Engineer: The target is a PDZ domain-containing protein from Rotaria: MEDYLIEVNGQNIENLNHDQVVQCIRAVKHPEPLKLLVADAHTYEYYKGQKKIIHRGLPNIKVMPANRPTC

The starting antibody Fv, numbered sequentially along each chain, is: VH: QVQLVQSGAELKKPGASVKLSCKASGYTFTGYMMSWVKQATGQGLEWIGEIIIVLNEIYYNEKFKGRATLTADKSTSTAYMELRSLRSEDSAVYFCARTVGKYLIDIWGTGTTVTVSS VL: DIQMTQSPSSLSASVGDRVTITCKASDHISNDLAWYQQKPGQAPRLLISGASSLETGVPSRFSGSGTGKDYTLTISSLQPEDFATYYCQQYNEAPATFGGGTKVEIK

Computed backbone of the complex, before any changes:
């Protein structure tokens, strides 16, 4: 419960229910990895308190490490 | 290089439990699911279940539900499988397996041999 | 559960032979079929996904075909390093299920 998931491979999932989020993750096909946009709980509550839409351009928003190319 | 390095061989008595580890490296651990697969000596392959690591969401083969427990530690990039109430038919090599999309396995771990003997 | 029936269970062939292994699903799997190679004492290796898509680094002598319920792995010219057991796997739905394997022995 430390981090909040906001996007899956560029798709905002905040308005999706749990099963829909699972479907988004499962739709990512080989060899594409998941790319996740996350915020820690403090950051999430801060922006939600200000009624902001959370996106990668805001301070303290993390893009979980993308698959690093090896070729 | 992508690697799934599994813990060493286990020798157990019937009724015991075993917890196997699978250390991932060379890729973003939370970017994939992790499956576990059983291979008894000279036998085929049997899917135990998977964990969607980013969500901590677990799906079991009904055959193993209630005896197997899948977990993952994101901070160490390590997946675990615990199998309880061991029986002789649980003697097998157990693989962790990086999984993408539905249930496709693209990378297999090194395997851990579990021997259950009275 | 979707059952995967793989045939033959074993075969012997010479270097240079064309080898064909078949896999039949008990229900439609929409080409969500993978082929694996496993050598003794080793983990399986992904050869083909999506019924026909060759995995990076897999020799072009390996090919896959099929649709619906019937799928085929072909080795166009068998090499000594191809001595192994081959498995198909459907990944369309849980539980993921595997064929019984085909042991390929070099004469």
């Amino acid at each position: 419960m430390e981090d909040y998931l906001i996007e899956v491979n560029g798709q905002n999932i905040e308005n999706l229910n749990h099963d829909q989020v699972v479907q988004c993750i499962r739709a990512v096909k080989h060899p594409e990895p998941l790319k996740l946009l996350v915020a820690d709980a403090h950051t999430y509550e801060y922006y939600k308190g200000q009624k902001k839409i959370i996106h990668r351009g805001l301070p303290n928003i993390k893009v979980m490490p993308a698959n690093r190319p090896t070729c | 290089q992508v690697q799934l390095v599994q813990s060493g061989a286990e020798l157990k008595k019937p009724g015991a439990s075993v917890k196997l580890s699978c250390k991932a490296s060379g890729y973003t651990f939370t970017g994939y699911m992790m499956s576990w697969v059983k291979q008894a000596t000279g036998q085929g392959l049997e899917w135990i279940g998977e964990i969607i690591i980013v969500l901590n969401e677990i799906y079991y083969n009904e055959k193993f539900k209630g005896r197997a427990t899948l977990t993952a530690d994101k901070s160490t990039s390590t997946a675990y499988m615990e199998l309880r109430s061991l029986r002789s038919e649980d003697s097998a090599v157990y693989f962790c397996a990086r999984t993408v999309g539905k249930y496709l396995i693209d990378i297999w771990g090194t395997g851990t041999t579990v021997t259950v003997s009275s | 559960d979707i059952q995967m029936t793989q045939s033959p269970s074993s075969l012997s062939a010479s270097v240079g032979d064309r080898v064909t292994i078949t896999c039949k699903a008990s229900d439609h799997i929409s080409n969500d079929l993978a082929w694996y190679q496993q050598k003794p004492g080793q983990a399986p290796r992904l050869l083909i996904s999506g019924a026909s898509s060759l995995e990076t680094g897999v020799p072009s002598r390996f090919s896959g075909s099929g649709t619906g319920k019937d799928y085929t792995l072909t080795i166009s010219s068998l090499q000594p390093e191809d001595f192994a057991t081959y498995y198909c796997q459907q990944y369309n739905e849980a539980p993921a299920t595997f064929g019984g394997g085909t042991k390929v022995e070099i004469k």

Analyst: All structures and binding outcomes here are predictions, with no experimental measurement behind them.

Engineer: VH Glu57 hydrogen-bonds to target His18 and rests against it. Would the VH E57D mutant outcompete the starting template?

Analyst: No, plausibly it would lose. No reliable pose emerges. Aspartate keeps the charge but may place it poorly for His18.

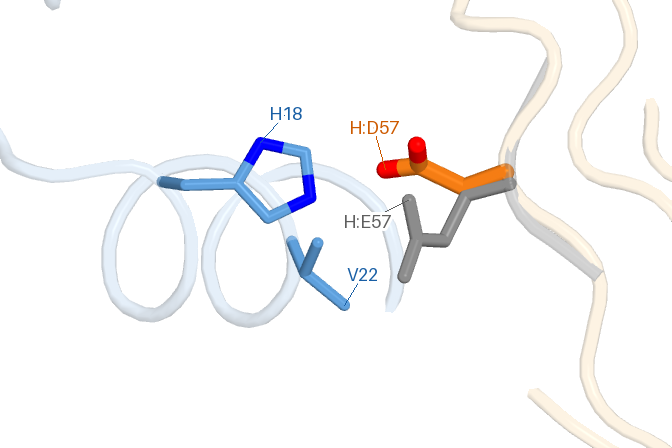
VH E57D overlaid on the template's pose near target His18 and Val22, with the old side chain gray, the new one orange and target residues blue. Only one of the repeated predictions is pictured each time, with dashes for its possible hydrogen bonds; a bond that most other predictions lack is treated as absent in the text.

Engineer: VH E57D now comes with VH G101N and VL E55R. Besides the His18 contact, this involves VH Gly101, which grazes target Arg26 and Val28, and VL Glu55, which hydrogen-bonds to target His30. Does the trio leave binding intact?

Analyst: No, it impairs predicted binding. The pose is uncertain, and since E57D loses alone, the other mutations' effects are unclear.

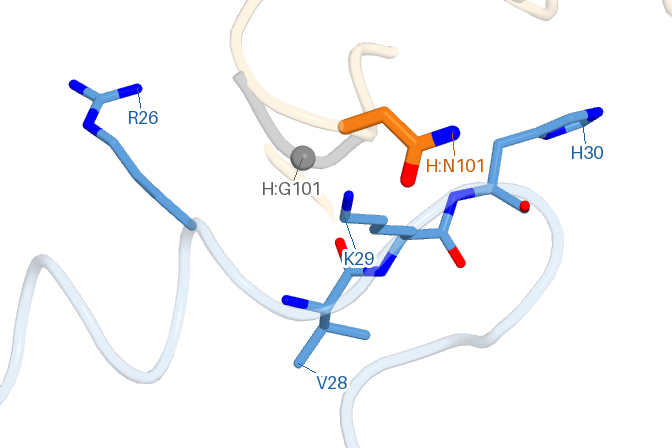
VH G101N overlaid on the template's pose near target Arg26, Val28, Lys29 and His30.

Engineer: VH Val100 lies against target His30. Is V100A harmful or helpful to the complex?

Analyst: Harmful, by prediction. There is no dependable pose, but losing two methyl groups probably leaves His30 less well supported.

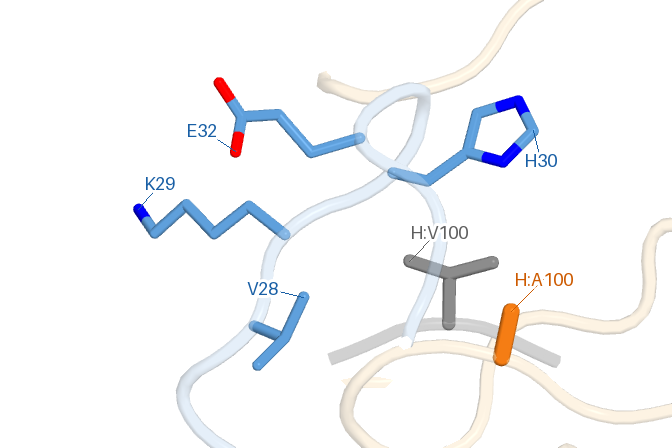
VH V100A with target Val28, Lys29, His30 and Glu32.

Engineer: VH Val54 contacts target Leu36. Describe the change in predicted affinity from V54I.

Analyst: Predicted affinity rises, making this the template. Isoleucine keeps the Leu36 contact, and its extra carbon may fill that hydrophobic patch better. Elsewhere, VL Glu55 gains packing against target His30.

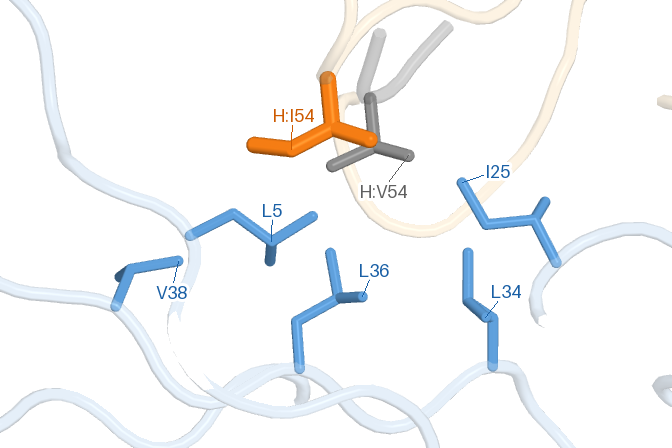
VH V54I with target Leu5, Ile25, Leu34, Leu36 and Val38.

Engineer: Does binding get worse or better with VH V100D, replacing the valine against target His30?

Analyst: Worse, the prediction suggests, with no settled pose. A partly buried carboxylate may cost more in lost hydration than it recovers from the histidine.

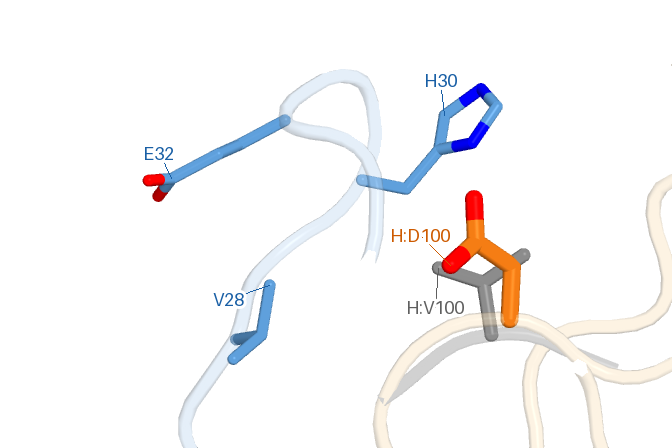
VH V100D with target Val28, His30 and Glu32.

Engineer: VH Gly31 only brushes target Leu34 and Leu36. Would the G31V mutant outcompete the template?

Analyst: Yes, plausibly it would, and it becomes the template. The modelled valine meets target Pro33, Leu34, Leu36 and Met64, with a hydrogen bond between its backbone and Leu34's. VH Tyr32 also picks up target Pro33. Covering more nonpolar surface probably explains the gain.

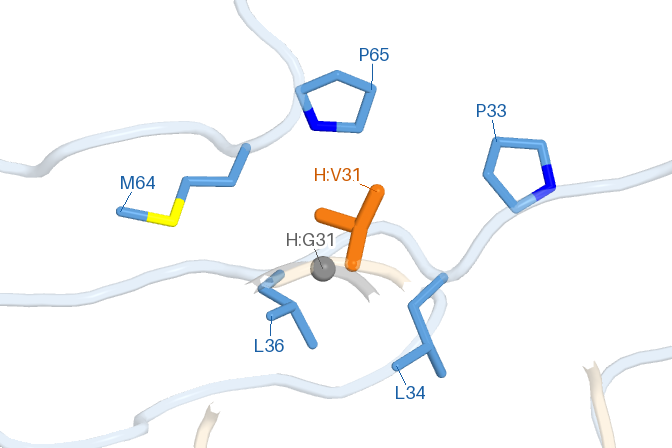
VH G31V with target Pro33, Leu34, Leu36, Met64 and Pro65.

Engineer: VH E57Q neutralizes the glutamate that touches and hydrogen-bonds to target His18. Does it leave binding intact?

Analyst: No, it impairs computed binding. Glutamine keeps both interactions, and VH Leu55 also reaches His18. However, VH Val31 loses its packing and backbone bond with target Leu34, and VH Tyr32 loses target Pro33. Those distant losses may matter, though their cause is unclear.

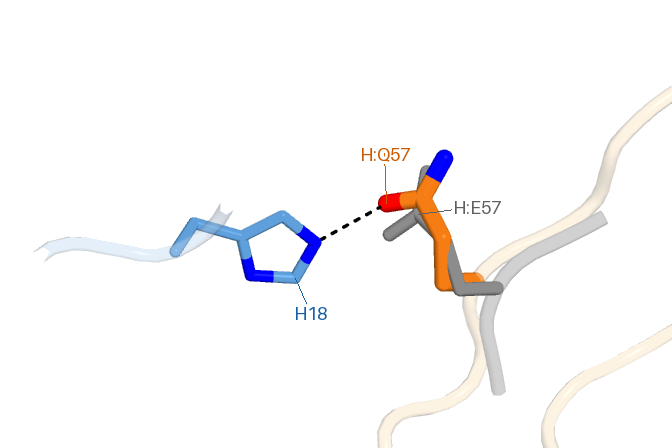
VH E57Q with target His18.

Engineer: VH Ile54 sits against target Leu36. Is I54R harmful or helpful?

Analyst: It is predicted to be very harmful. No convincing pose remains, presumably because a long, charged side chain suits this hydrophobic patch poorly.

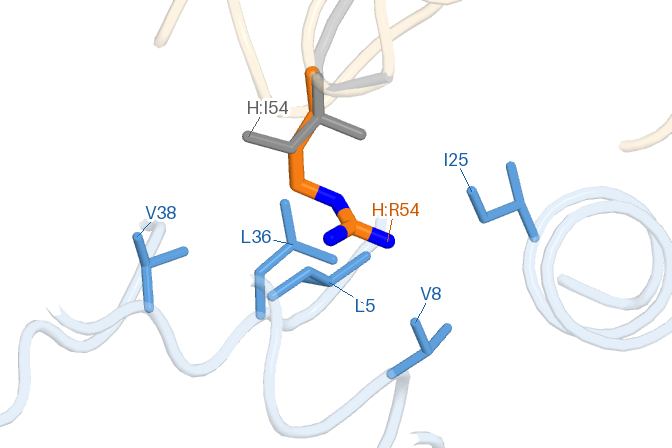
VH I54R overlaid on the template's pose near target Leu5, Val8, Ile25, Leu36 and Val38.

Engineer: VH Tyr32 contacts target Pro33, and VH Leu55 contacts target Val21 and Ile25. How does predicted affinity change with Y32T plus L55F?

Analyst: Predicted affinity falls. The phenylalanine reaches target Leu5, His18, Val21, Val22 and Ile25, and VH Thr30 gains target Met64. But VH Thr32 has no stable contact, VH Val31 loses its packing and backbone bond with target Leu34, and VH Ile52 loses target Ile25. The losses seem to outweigh the gains, though neither mutation can be blamed alone.

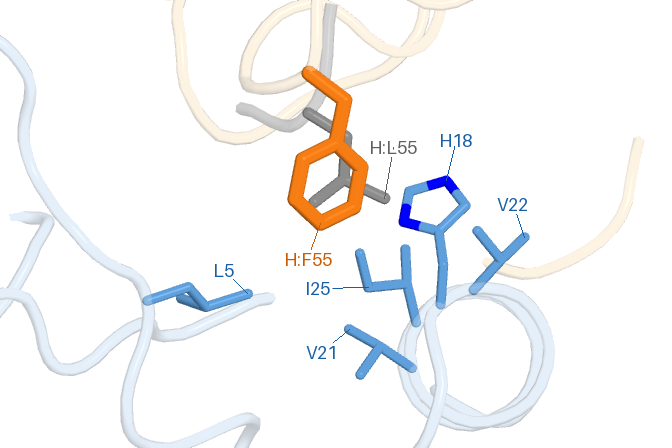
VH L55F with target Leu5, His18, Val21, Val22 and Ile25.

Engineer: Take VH T30M, I54V and V100T together. The old residues respectively skim target Leu36 and Met64, press against Leu36, and press against His30. Does binding get worse or better?

Analyst: Better, most likely, as modelled, so all three enter the template. VH Met30 settles against target Met64, while VH Val54 and Thr100 keep their predecessors' partners. The VH Val31 backbone bond to target Leu34 and the VH Tyr32 contact with target Pro33 disappear. Methionine's reach may help, and threonine preserves valine's branched shape, but their contributions cannot be separated.

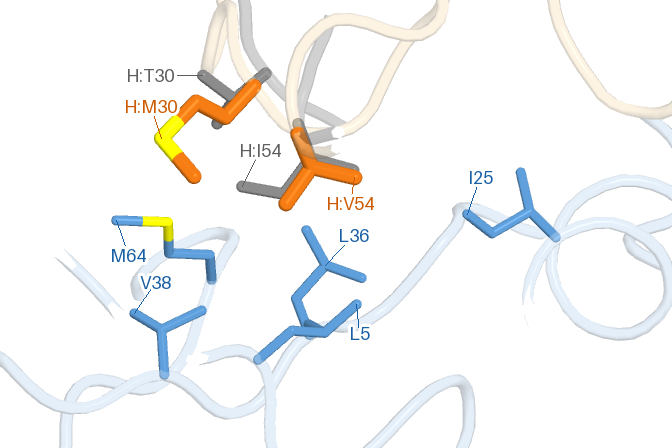
VH I54V and T30M with target Leu5, Ile25, Leu36, Val38 and Met64.

Engineer: VH Tyr59 lightly touches target Val22 and Arg26. Would the Y59I mutant outcompete the template?

Analyst: Plausibly not; their predictions look evenly matched, so the template stays. Isoleucine just grazes Arg26, and the VH Gly101 backbone gains a hydrogen bond to that arginine. VH position 59 seems peripheral.

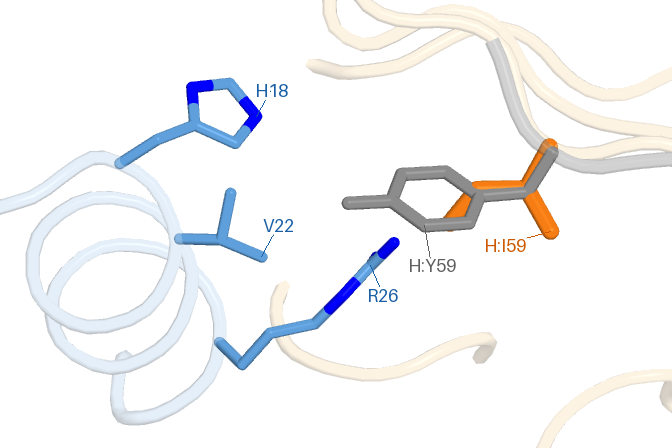
VH Y59I with target His18, Val22 and Arg26.

Engineer: VH Gly101 makes glancing contact with target Ile25, Arg26 and Val28. Does G101V leave binding intact?

Analyst: No, it severely impairs predicted binding, leaving no trustworthy pose. There may be no room for a side chain, or the loop may need backbone angles that favor glycine.

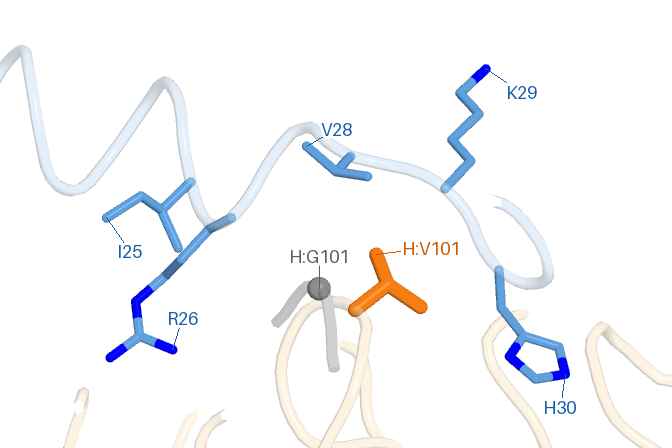
VH G101V with target Ile25, Arg26, Val28, Lys29 and His30.

Engineer: VH G101K replaces that same glycine, while VH Y103W replaces a tyrosine that lies against target Arg26 and hydrogen-bonds to it. Is the pair harmful or helpful?

Analyst: Very harmful, as computed, and the pose is unresolved. Lysine could crowd the site or repel Arg26, and tryptophan lacks tyrosine's hydroxyl. Either might be responsible, though every mutant replacing VH Gly101 loses.

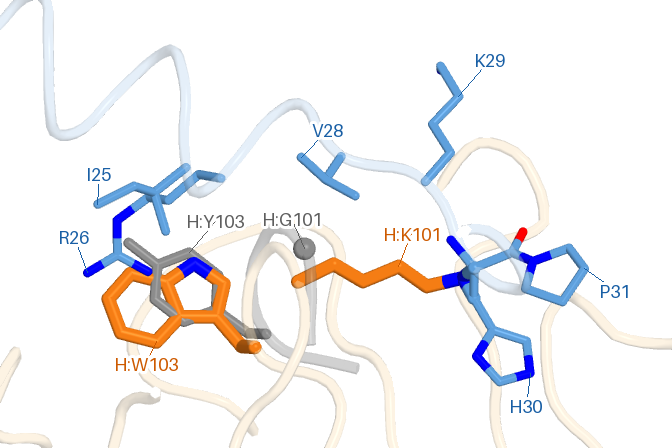
VH G101K and Y103W with target Ile25, Arg26, Val28, Lys29, His30 and Pro31.

Engineer: VH Y59F removes the hydroxyl from the tyrosine skirting target Val22 and Arg26. Describe the change in predicted affinity.

Analyst: Predicted affinity holds steady, and the template keeps tyrosine. Phenylalanine rests against Val22 with no evident benefit, again suggesting a tolerant position.

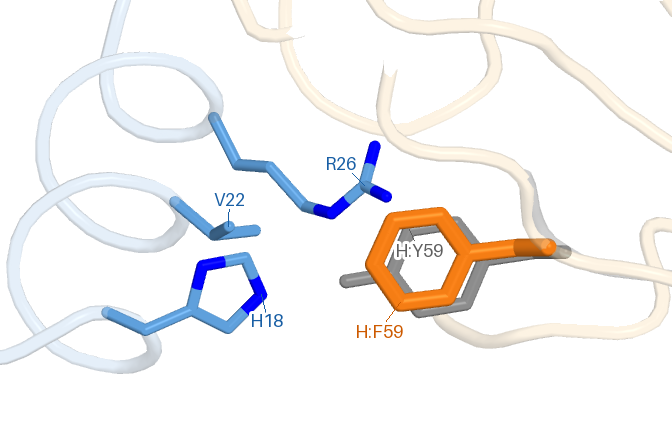
VH Y59F with target His18, Val22 and Arg26.

Engineer: VH Val31 now contacts target Leu34, Leu36, Met64 and Pro65, while VH Glu57 still touches and hydrogen-bonds to target His18. Is binding worse or better with V31T plus E57S?

Analyst: It is expected to be better, and both mutations are kept. VH Thr31 retains all four contacts and restores the backbone bond to Leu34, while VH Tyr32 regains target Pro33. VH Ser57 gives up packing against His18 but keeps the hydrogen bond. The recovered contacts may explain the gain, though neither mutation is tested alone.

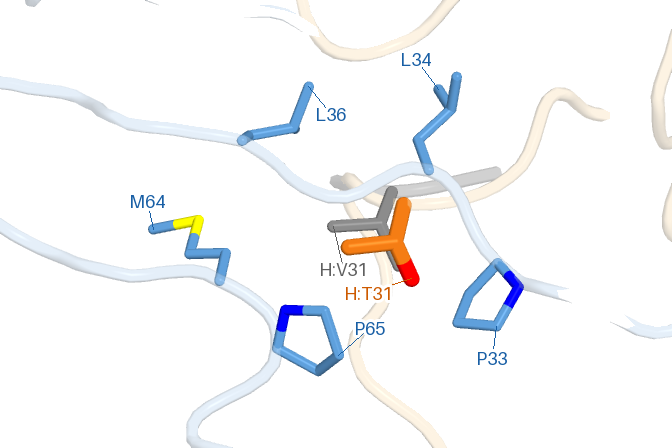
VH V31T with target Pro33, Leu34, Leu36, Met64 and Pro65.

Engineer: Which design is best overall?

Analyst: This last mutant, carrying VH T30M, G31T, E57S and V100T, with VH position 54 back at valine. It is predicted to bind far better than the start, with a confidently modelled interface: VH: QVQLVQSGAELKKPGASVKLSCKASGYTFMTYMMSWVKQATGQGLEWIGEIIIVLNSIYYNEKFKGRATLTADKSTSTAYMELRSLRSEDSAVYFCARTTGKYLIDIWGTGTTVTVSS VL: DIQMTQSPSSLSASVGDRVTITCKASDHISNDLAWYQQKPGQAPRLLISGASSLETGVPSRFSGSGTGKDYTLTISSLQPEDFATYYCQQYNEAPATFGGGTKVEIK

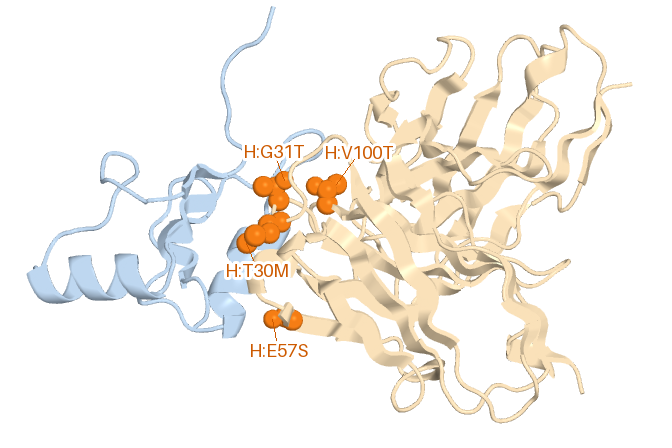
The final complex, with the target pale blue, the binder pale orange and side chains that differ from the start as orange spheres.

Engineer: What does this target want from a binder?

Analyst: The predictions favor covering target Leu34, Leu36 and Met64 with valine or threonine at VH 31 and valine or isoleucine at VH 54, possibly helped by VH Met30. VH Tyr32 meets target Pro33, while hydrophobic VH Met33, Ile52 and Leu55 cover the target helix at Val21, Val22 and Ile25.

Target Arg26 takes a salt bridge from VH Glu50 and hydrogen bonds from VH Tyr103 and the VH Lys102 backbone. Target His30 is suited by VL Glu55 and a compact, branched valine or threonine at VH 100. Target His18 accepts glutamate at VH 57, or serine alongside VH Thr31.

The predictions argue against aspartate or glutamine at VH 57, alanine or aspartate at VH 100, and VH Y32T paired with L55F. Above all, they favor keeping arginine out of VH 54 and leaving VH Gly101 alone.